The target is an anti-sigma factor antagonist from Micromonospora, and the sequence used here may be just one of its domains.

Target sequence: MHTKPGQLLSTSVADLRITLTNIGGHLLRVSVAGEVDFATSDELRAALDAVLADLTGTPVEVDLAEVPFLDSSGVHALLDAYAGAADRDCRLVVANAQPVVRRVLEITGVLALLGLAPAGR

The binder is a 118-residue nanobody, starting as: QVQLVESGGGLVRPGGSLRLSCAASGSIFIKYAMGWYRQAPGKQRELVARIDRAGSTEYADSVKGRFTISRDNAKNAVYLQMNSLKPEDTAVYYCNAQRQVGAIIEYWGQGTQVTVSS

This is the structural model for those sequences.
Amino acid sequence: MHTKPGQLLSTSVADLRITLTNIGGHLLRVSVAGEVDFATSDELRAALDAVLADLTGTPVEVDLAEVPFLDSSGVHALLDAYAGAADRDCRLVVANAQPVVRRVLEITGVLALLGLAPAGR
Amino acid sequence: QVQLVESGGGLVRPGGSLRLSCAASGSIFIKYAMGWYRQAPGKQRELVARIDRAGSTEYADSVKGRFTISRDNAKNAVYLQMNSLKPEDTAVYYCNAQRQVGAIIEYWGQGTQVTVSS
């Protein structure tokens, strides 16, 4: 938790915010805001699982534009979401990663798996 | 497919009434708390009223006694009855659906304008 000292209890709940947007009725954009690290990755995983539980066959784009930091625990959360999406016939991609996050995803091979067109498995 | 659609905004004189409606998909209604937020020009968006899945309500102090939130599970709709409207109630009103599963997951509507003016 990298917030003001007096906000520990409220900030762990509010550190990640997930906003869902339907794009033209054919794509669900899942916009993530906040840092994804050891303290927040379980929240990200739970949120993505909850979103996917309502879907069948809907393409999902995880928008990382407002994620300034993502580490190996965030990578695991995204991989779990990818597997969960496949179980529901939903294509899941990531998009708009900032440079430092994009590099983490490239080094771990996740960007090759999730950042390509839907035909890339 | 998962959308929130507001209606019922408009221009009204002080002391008047308006009823806002928000239609939501059934999957949102099953799992999400519903609410109304408002944003006046130059101000931050603020909670007006919230109703959870069990029907428990919460109101901003500034609207208690004047506004009533309700839900109709058969129609997947949430309503905000606004009585005794004042000029300070002028804002864009947004429907919101919220669910906490660790993180907060939310949908927002497009907003509907409410203007209270002579």

The site combines a target strand, Leu16 to Asn22, with a helix carrying Ala46, Ala47, Ala50, Val51 and Asp54. The nanobody meets it mainly through its CDR3 loop, with additional contacts from CDR1 and the framework. Numbering is sequential along each chain and follows no antibody scheme.

All structures here are computed models, and the outcomes are predictions drawn from them rather than measurements. Each step modifies, and is compared with, the best design so far: the parent sequence.

## Step 1: Positions 102, 105 and 106

What do p.Gly102Tyr, p.Ile105Val and p.Glu106Asp do together in CDR3?

Prediction: The combination is expected to reduce affinity sharply, and no reliable complex emerges. In the parent sequence, Gly102 grazes target Glu43, Ile105 fills a hydrophobic patch and Glu106 forms a salt bridge with target Arg17. Added bulk or shortened reach could be responsible.

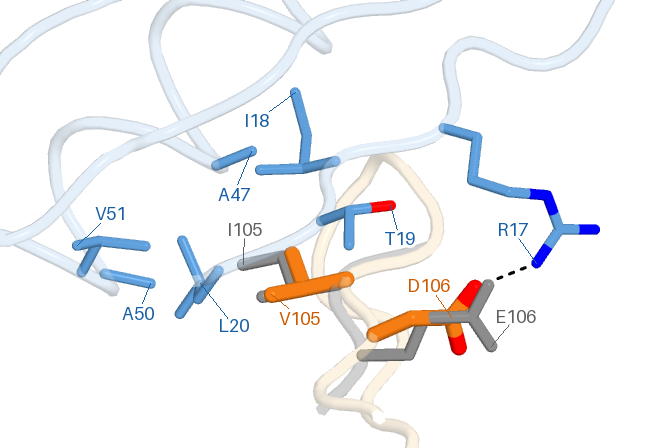
Binder p.Glu106Asp and p.Ile105Val, with old side chains gray, new ones orange, and target residues including Arg17 and Leu20 blue. In every panel, a dashed line is a polar contact in that particular model; a bond that most other predictions lack is treated as absent in the text.

## Step 2: Position 103

How does p.Ala103Gln fare in CDR3?

Prediction: Predicted affinity is far lower. Alanine rests against target Leu16, whereas glutamine yields no dependable binding mode, perhaps because it is too large.

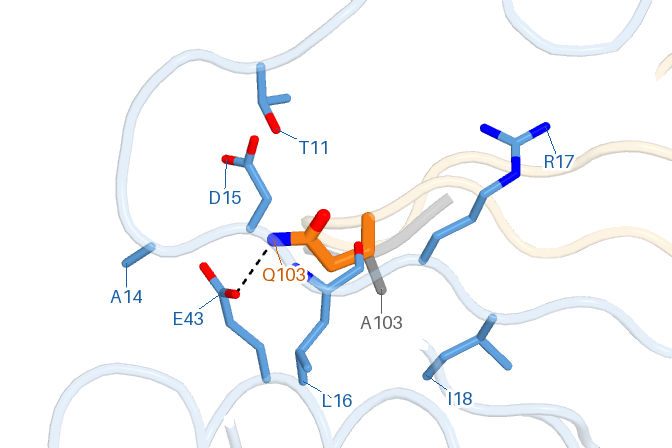
Binder p.Ala103Gln near target Leu16, Ile18 and Glu43.

## Step 3: Position 104

What about the CDR3 isomer swap p.Ile104Leu?

Prediction: It is predicted to be beneficial and joins the parent sequence. Leucine gives up packing against target Arg17, keeps the backbone hydrogen bond to Ile18 and adds one to Leu16. Closer pairing with the target strand may explain the gain.

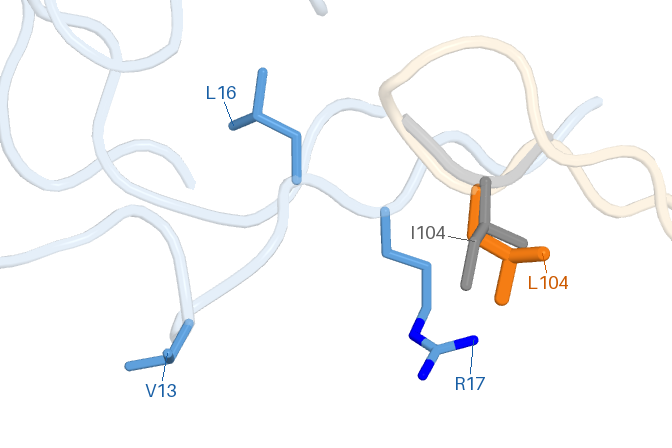
Binder p.Ile104Leu beside target Val13, Leu16 and Arg17.

## Step 4: Positions 101, 105 and 106

What follows from combining p.Val101Ile, p.Ile105Val and p.Glu106His in CDR3?

Prediction: Modeled affinity falls steeply, with no convincing placement. The substitutions enlarge a residue facing target Ala46 and Ala50, trim binder Ile105 and remove the charge paired with target Arg17. Their effects cannot be separated.

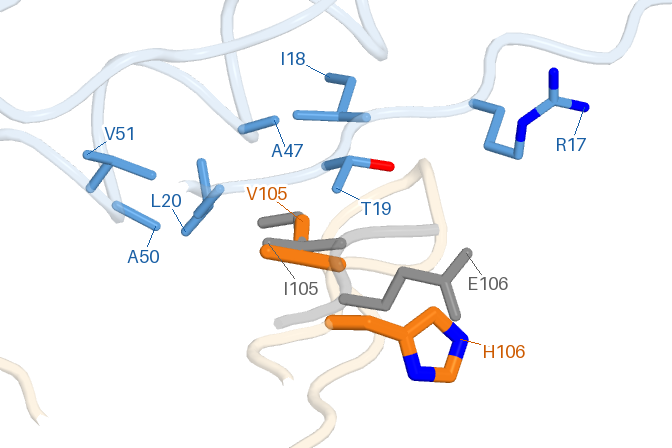
Binder p.Ile105Val and p.Glu106His with target Arg17, Ile18, Leu20 and Val51.

## Step 5: Position 105

What does p.Ile105Thr do alone?

Prediction: It is predicted to be strongly deleterious, leaving the binding geometry uncertain. This CDR3 isoleucine links the target's strand (Ile18, Leu20) to its helix (Ala47, Val51). Smaller, polar threonine probably underfills that greasy space and brings a hydroxyl that is costly to bury.

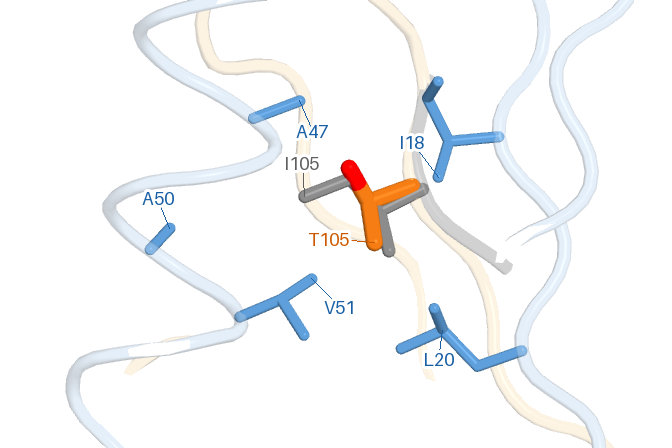
Binder p.Ile105Thr among target Ile18, Leu20, Ala47 and Val51.

## Step 6: Positions 27, 99 and 102

How does CDR1 p.Ser27Gly combine with CDR3 p.Arg99Tyr and p.Gly102Tyr?

Prediction: Expected affinity is much lower, and the complex cannot be modeled reliably. Binder Ser27 normally leans on target Asp54, while Arg99 and Gly102 brush target Ala50 and Glu43, respectively. Tyr102 also appears in step 1, making it a suspect, though neither step isolates it.

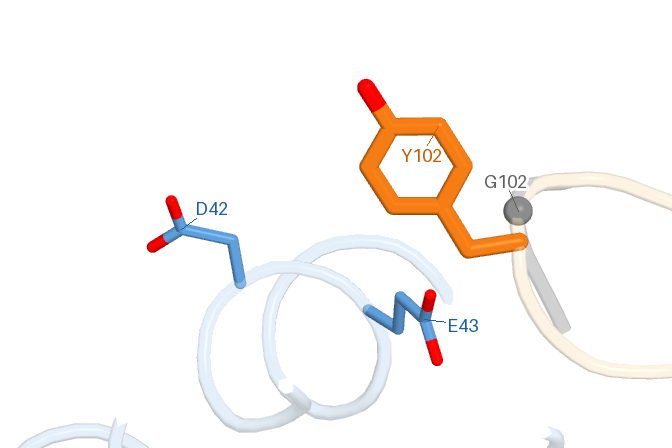
Binder p.Gly102Tyr near target Asp42 and Glu43.

## Step 7: Position 98

Does a negative charge in CDR3, p.Gln98Asp, matter?

Prediction: It is predicted to be neutral, so the parent sequence stands. Neither residue has a lasting target contact.

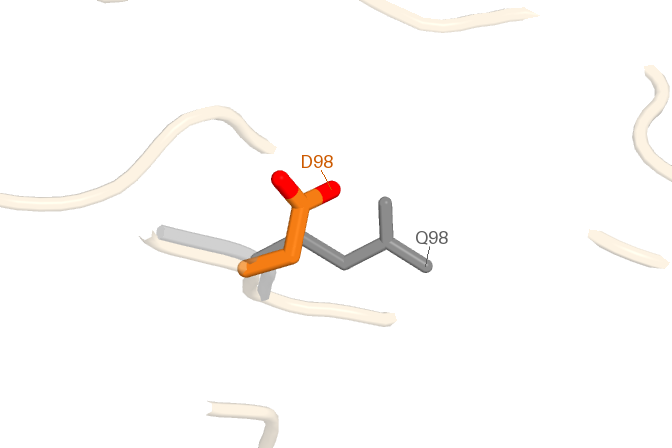
Binder p.Gln98Asp, with no target residue close enough to draw.

## Step 8: Position 103

How does the hydrophobic substitution p.Ala103Leu perform?

Prediction: A large loss of affinity is expected. Alanine's contact with target Leu16 gives way to an unresolved binding mode. Since nonpolar leucine and polar glutamine both fare badly, size is the likelier problem.

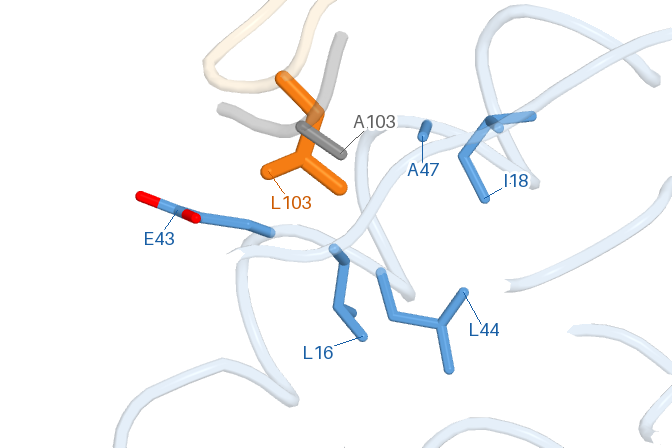
Binder p.Ala103Leu near target Leu16, Ile18 and Leu44.

## Step 9: Position 101

What happens with p.Val101Ile by itself?

Prediction: Predicted affinity is about the same, and valine stays. Contact moves from target Ala46 and Ala50 to Ala47, apparently an even trade. This points to the other substitutions as the trouble in step 4.

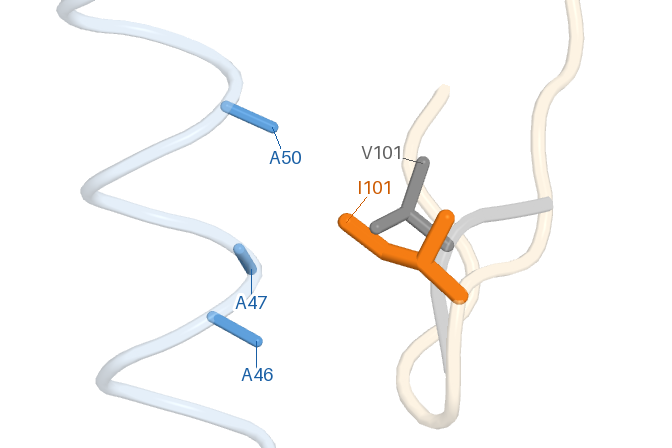
Binder p.Val101Ile with target Ala46, Ala47 and Ala50.

## Step 10: Position 107

What does p.Tyr107Leu do at the end of CDR3?

Prediction: It is expected to enhance affinity and is carried forward. Both residues lie against target Leu20, but leucine loses tyrosine's hydrogen bond to the Asn22 backbone. A better aliphatic fit may outweigh that bond.

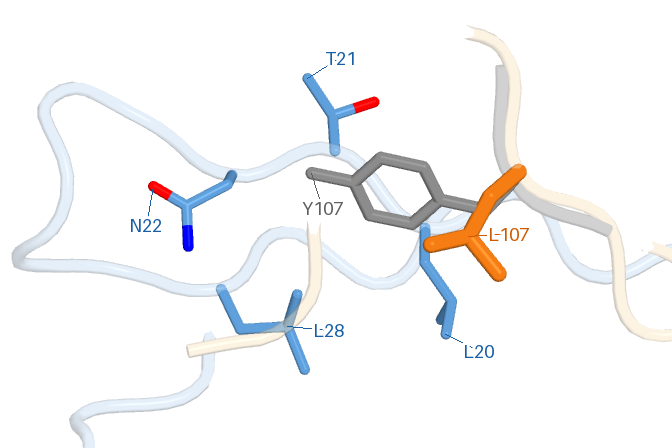
Binder p.Tyr107Leu beside target Leu20, Asn22 and Leu28.

## Step 11: Position 100

How does CDR3 respond to p.Gln100Ile?

Prediction: The computed effect is neutral, and glutamine stays. Neither side chain steadily engages the target. The nanobody shifts and its Leu104 meets target Arg17, without evident benefit.

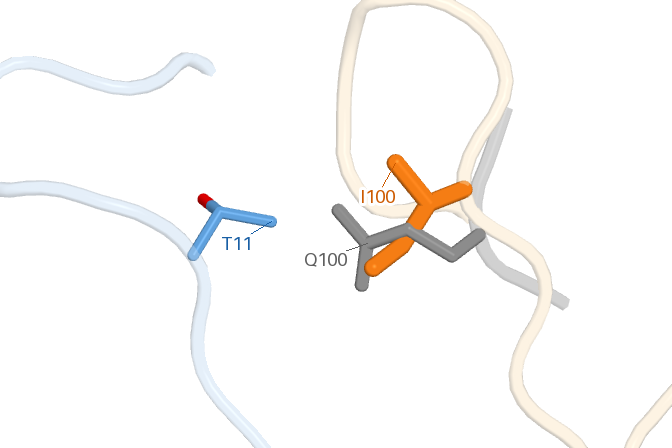
Binder p.Gln100Ile with target Thr11.

## Step 12: Position 103

What about an aromatic ring, with p.Ala103Phe?

Prediction: The ring is predicted to be severely deleterious. Alanine fits beside target Leu16, but phenylalanine gives no trustworthy complex, again suggesting little room.

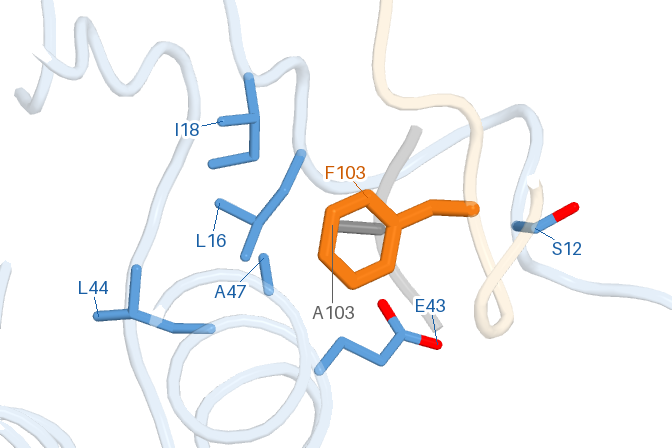
Binder p.Ala103Phe among target Leu16, Ile18, Glu43 and Leu44.

## Step 13: Position 30

What does p.Ile30Arg bring to CDR1?

Prediction: Predicted affinity is higher, and arginine enters the parent sequence. Neither residue consistently touches the target, so contacts do not explain the gain.

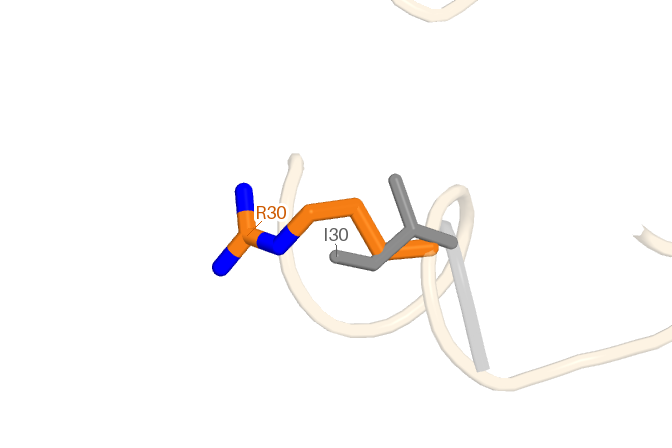
Binder p.Ile30Arg, with no target residue near enough to show.

## Step 14: Position 32

How does a larger CDR1 ring, p.Tyr32Trp, compare?

Prediction: It is expected to reduce affinity, so tyrosine remains. Both rings only skim target Leu20, leaving the loss unexplained.

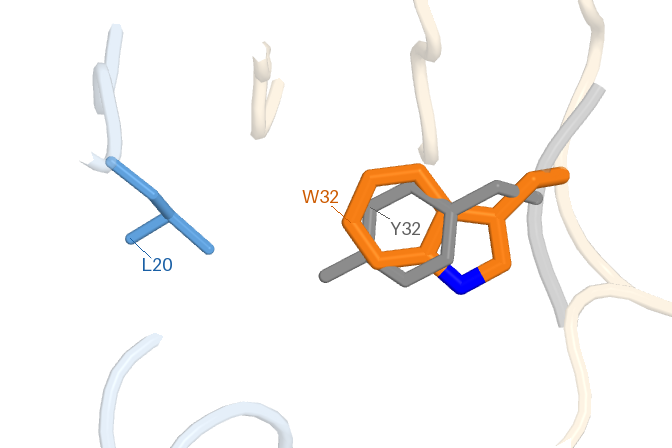
Binder p.Tyr32Trp near target Leu20.

## Step 15: Position 98

What does p.Gln98Asp do in the updated parent sequence?

Prediction: Modeled affinity is again essentially unchanged, and the substitution is set aside. The position still lacks a persistent target contact.

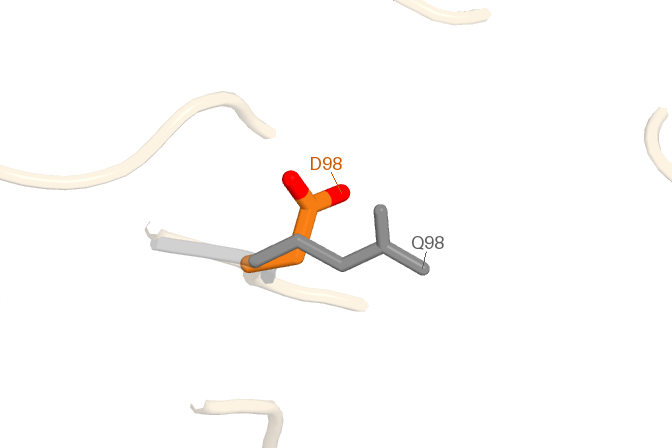
Binder p.Gln98Asp, with no target residue within drawing range.

## Step 16: Positions 29, 98 and 104

What if CDR1 p.Phe29Tyr accompanies CDR3 p.Gln98Asp and p.Leu104Tyr?

Prediction: The trio is predicted to be beneficial, and all are kept. Binder Tyr104 retains the backbone bonds to target Leu16 and Ile18 and adds contact with Arg17, whose charged group can suit an aromatic ring. The nanobody repositions, and its Val101 gains a backbone hydrogen bond with target Ala47. Positions 29 and 98 have no stable contacts before or after, but no single substitution can be credited.

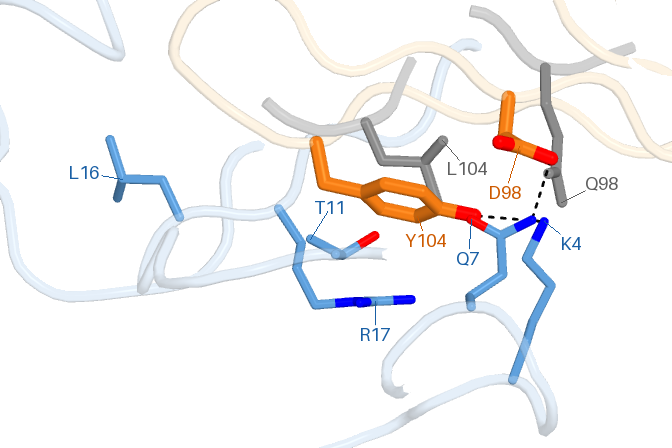
Binder p.Leu104Tyr and p.Gln98Asp with target residues including Leu16 and Arg17.

## Step 17: Position 27

What is the effect of p.Ser27Glu in CDR1?

Prediction: A neutral result is predicted, and serine stays. Glutamate preserves contact with target Asp54 but brings like charges together, so any packing gain may be offset by repulsion.

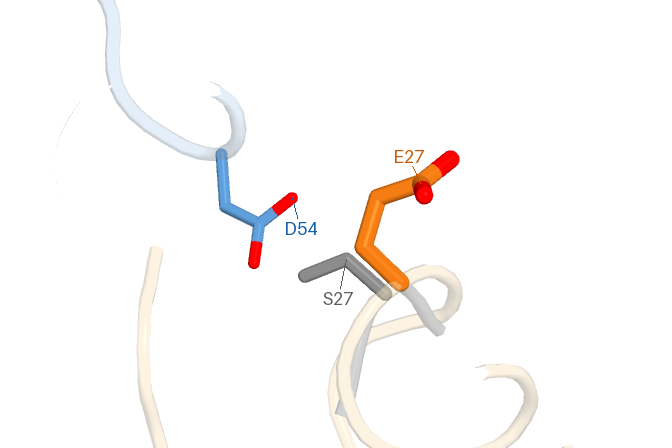
Binder p.Ser27Glu beside target Asp54.

## Step 18: Position 31

How does p.Lys31Tyr play out in CDR1?

Prediction: Predicted affinity is lower, so lysine is retained. Tyrosine loses both the packing and the salt bridge with target Asp54, plausibly the main cost. Elsewhere, binder Ala103 gains contact with target Glu43, but Val101 loses its bond to target Ala47 and Ile105 loses touch with target Val51.

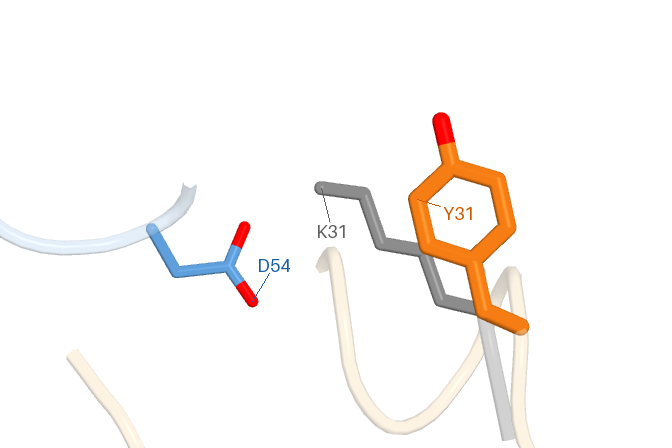
Binder p.Lys31Tyr with target Asp54.

## Step 19: Positions 31, 99 and 100

What comes of CDR1 p.Lys31Arg with CDR3 p.Arg99Asn and p.Gln100Lys?

Prediction: The set is predicted to be deleterious and is dropped. Binder Arg31 keeps the salt bridge to target Asp54 without lysine's packing, Asn99 loses a glancing contact with target Ala50, and position 100 remains unengaged. Binder Glu106 also loses its salt bridge to target Arg17, which may contribute.

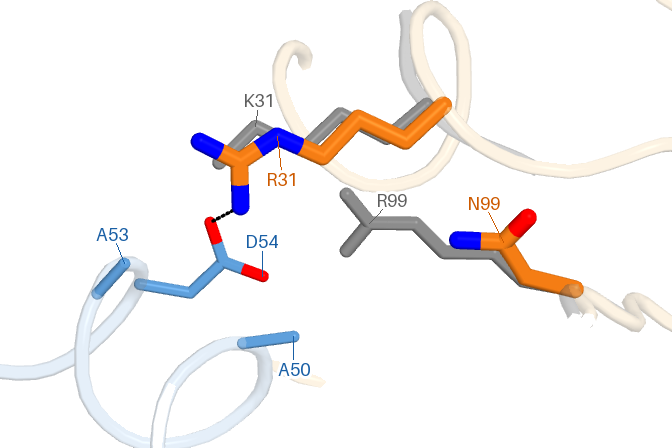
Binder p.Lys31Arg and p.Arg99Asn near target Ala50, Ala53 and Asp54.

## What this target wants

The best design comes from step 16. It carries p.Phe29Tyr, p.Ile30Arg, p.Gln98Asp, p.Ile104Tyr and p.Tyr107Leu relative to the start, with far higher predicted affinity and a confidently modeled interface.

Final sequence: QVQLVESGGGLVRPGGSLRLSCAASGSIYRKYAMGWYRQAPGKQRELVARIDRAGSTEYADSVKGRFTISRDNAKNAVYLQMNSLKPEDTAVYYCNADRQVGAYIELWGQGTQVTVSS

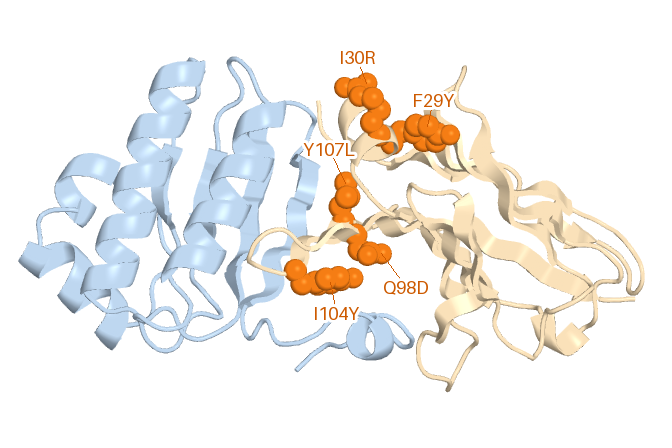
The final complex, with the target pale blue, the binder pale orange and side chains that differ from the start as orange spheres.

The predictions favor a CDR3 that pairs with the target strand, using the backbones of binder positions 104 and 106 to bond with target Leu16, Ile18 and Leu20. Around that pairing, they favor a small alanine at 103, isoleucine at 105 between strand and helix, leucine at 107 against target Leu20, and valine or isoleucine at 101 against the helix. Position 104 does well with leucine, or with tyrosine in the final combination.

The preferred designs also keep two salt bridges: binder Glu106 to target Arg17, and binder Lys31 to target Asp54. Arginine at binder position 30 is favored for reasons the contacts do not reveal.

The models argue most strongly against enlarging binder position 103 or putting a small polar residue at 105, and also against tyrosine at 31 and tryptophan at 32. Tyrosine at 102, valine at 105 and replacements for Glu106 deserve caution, although the evidence against them comes only from combined substitutions.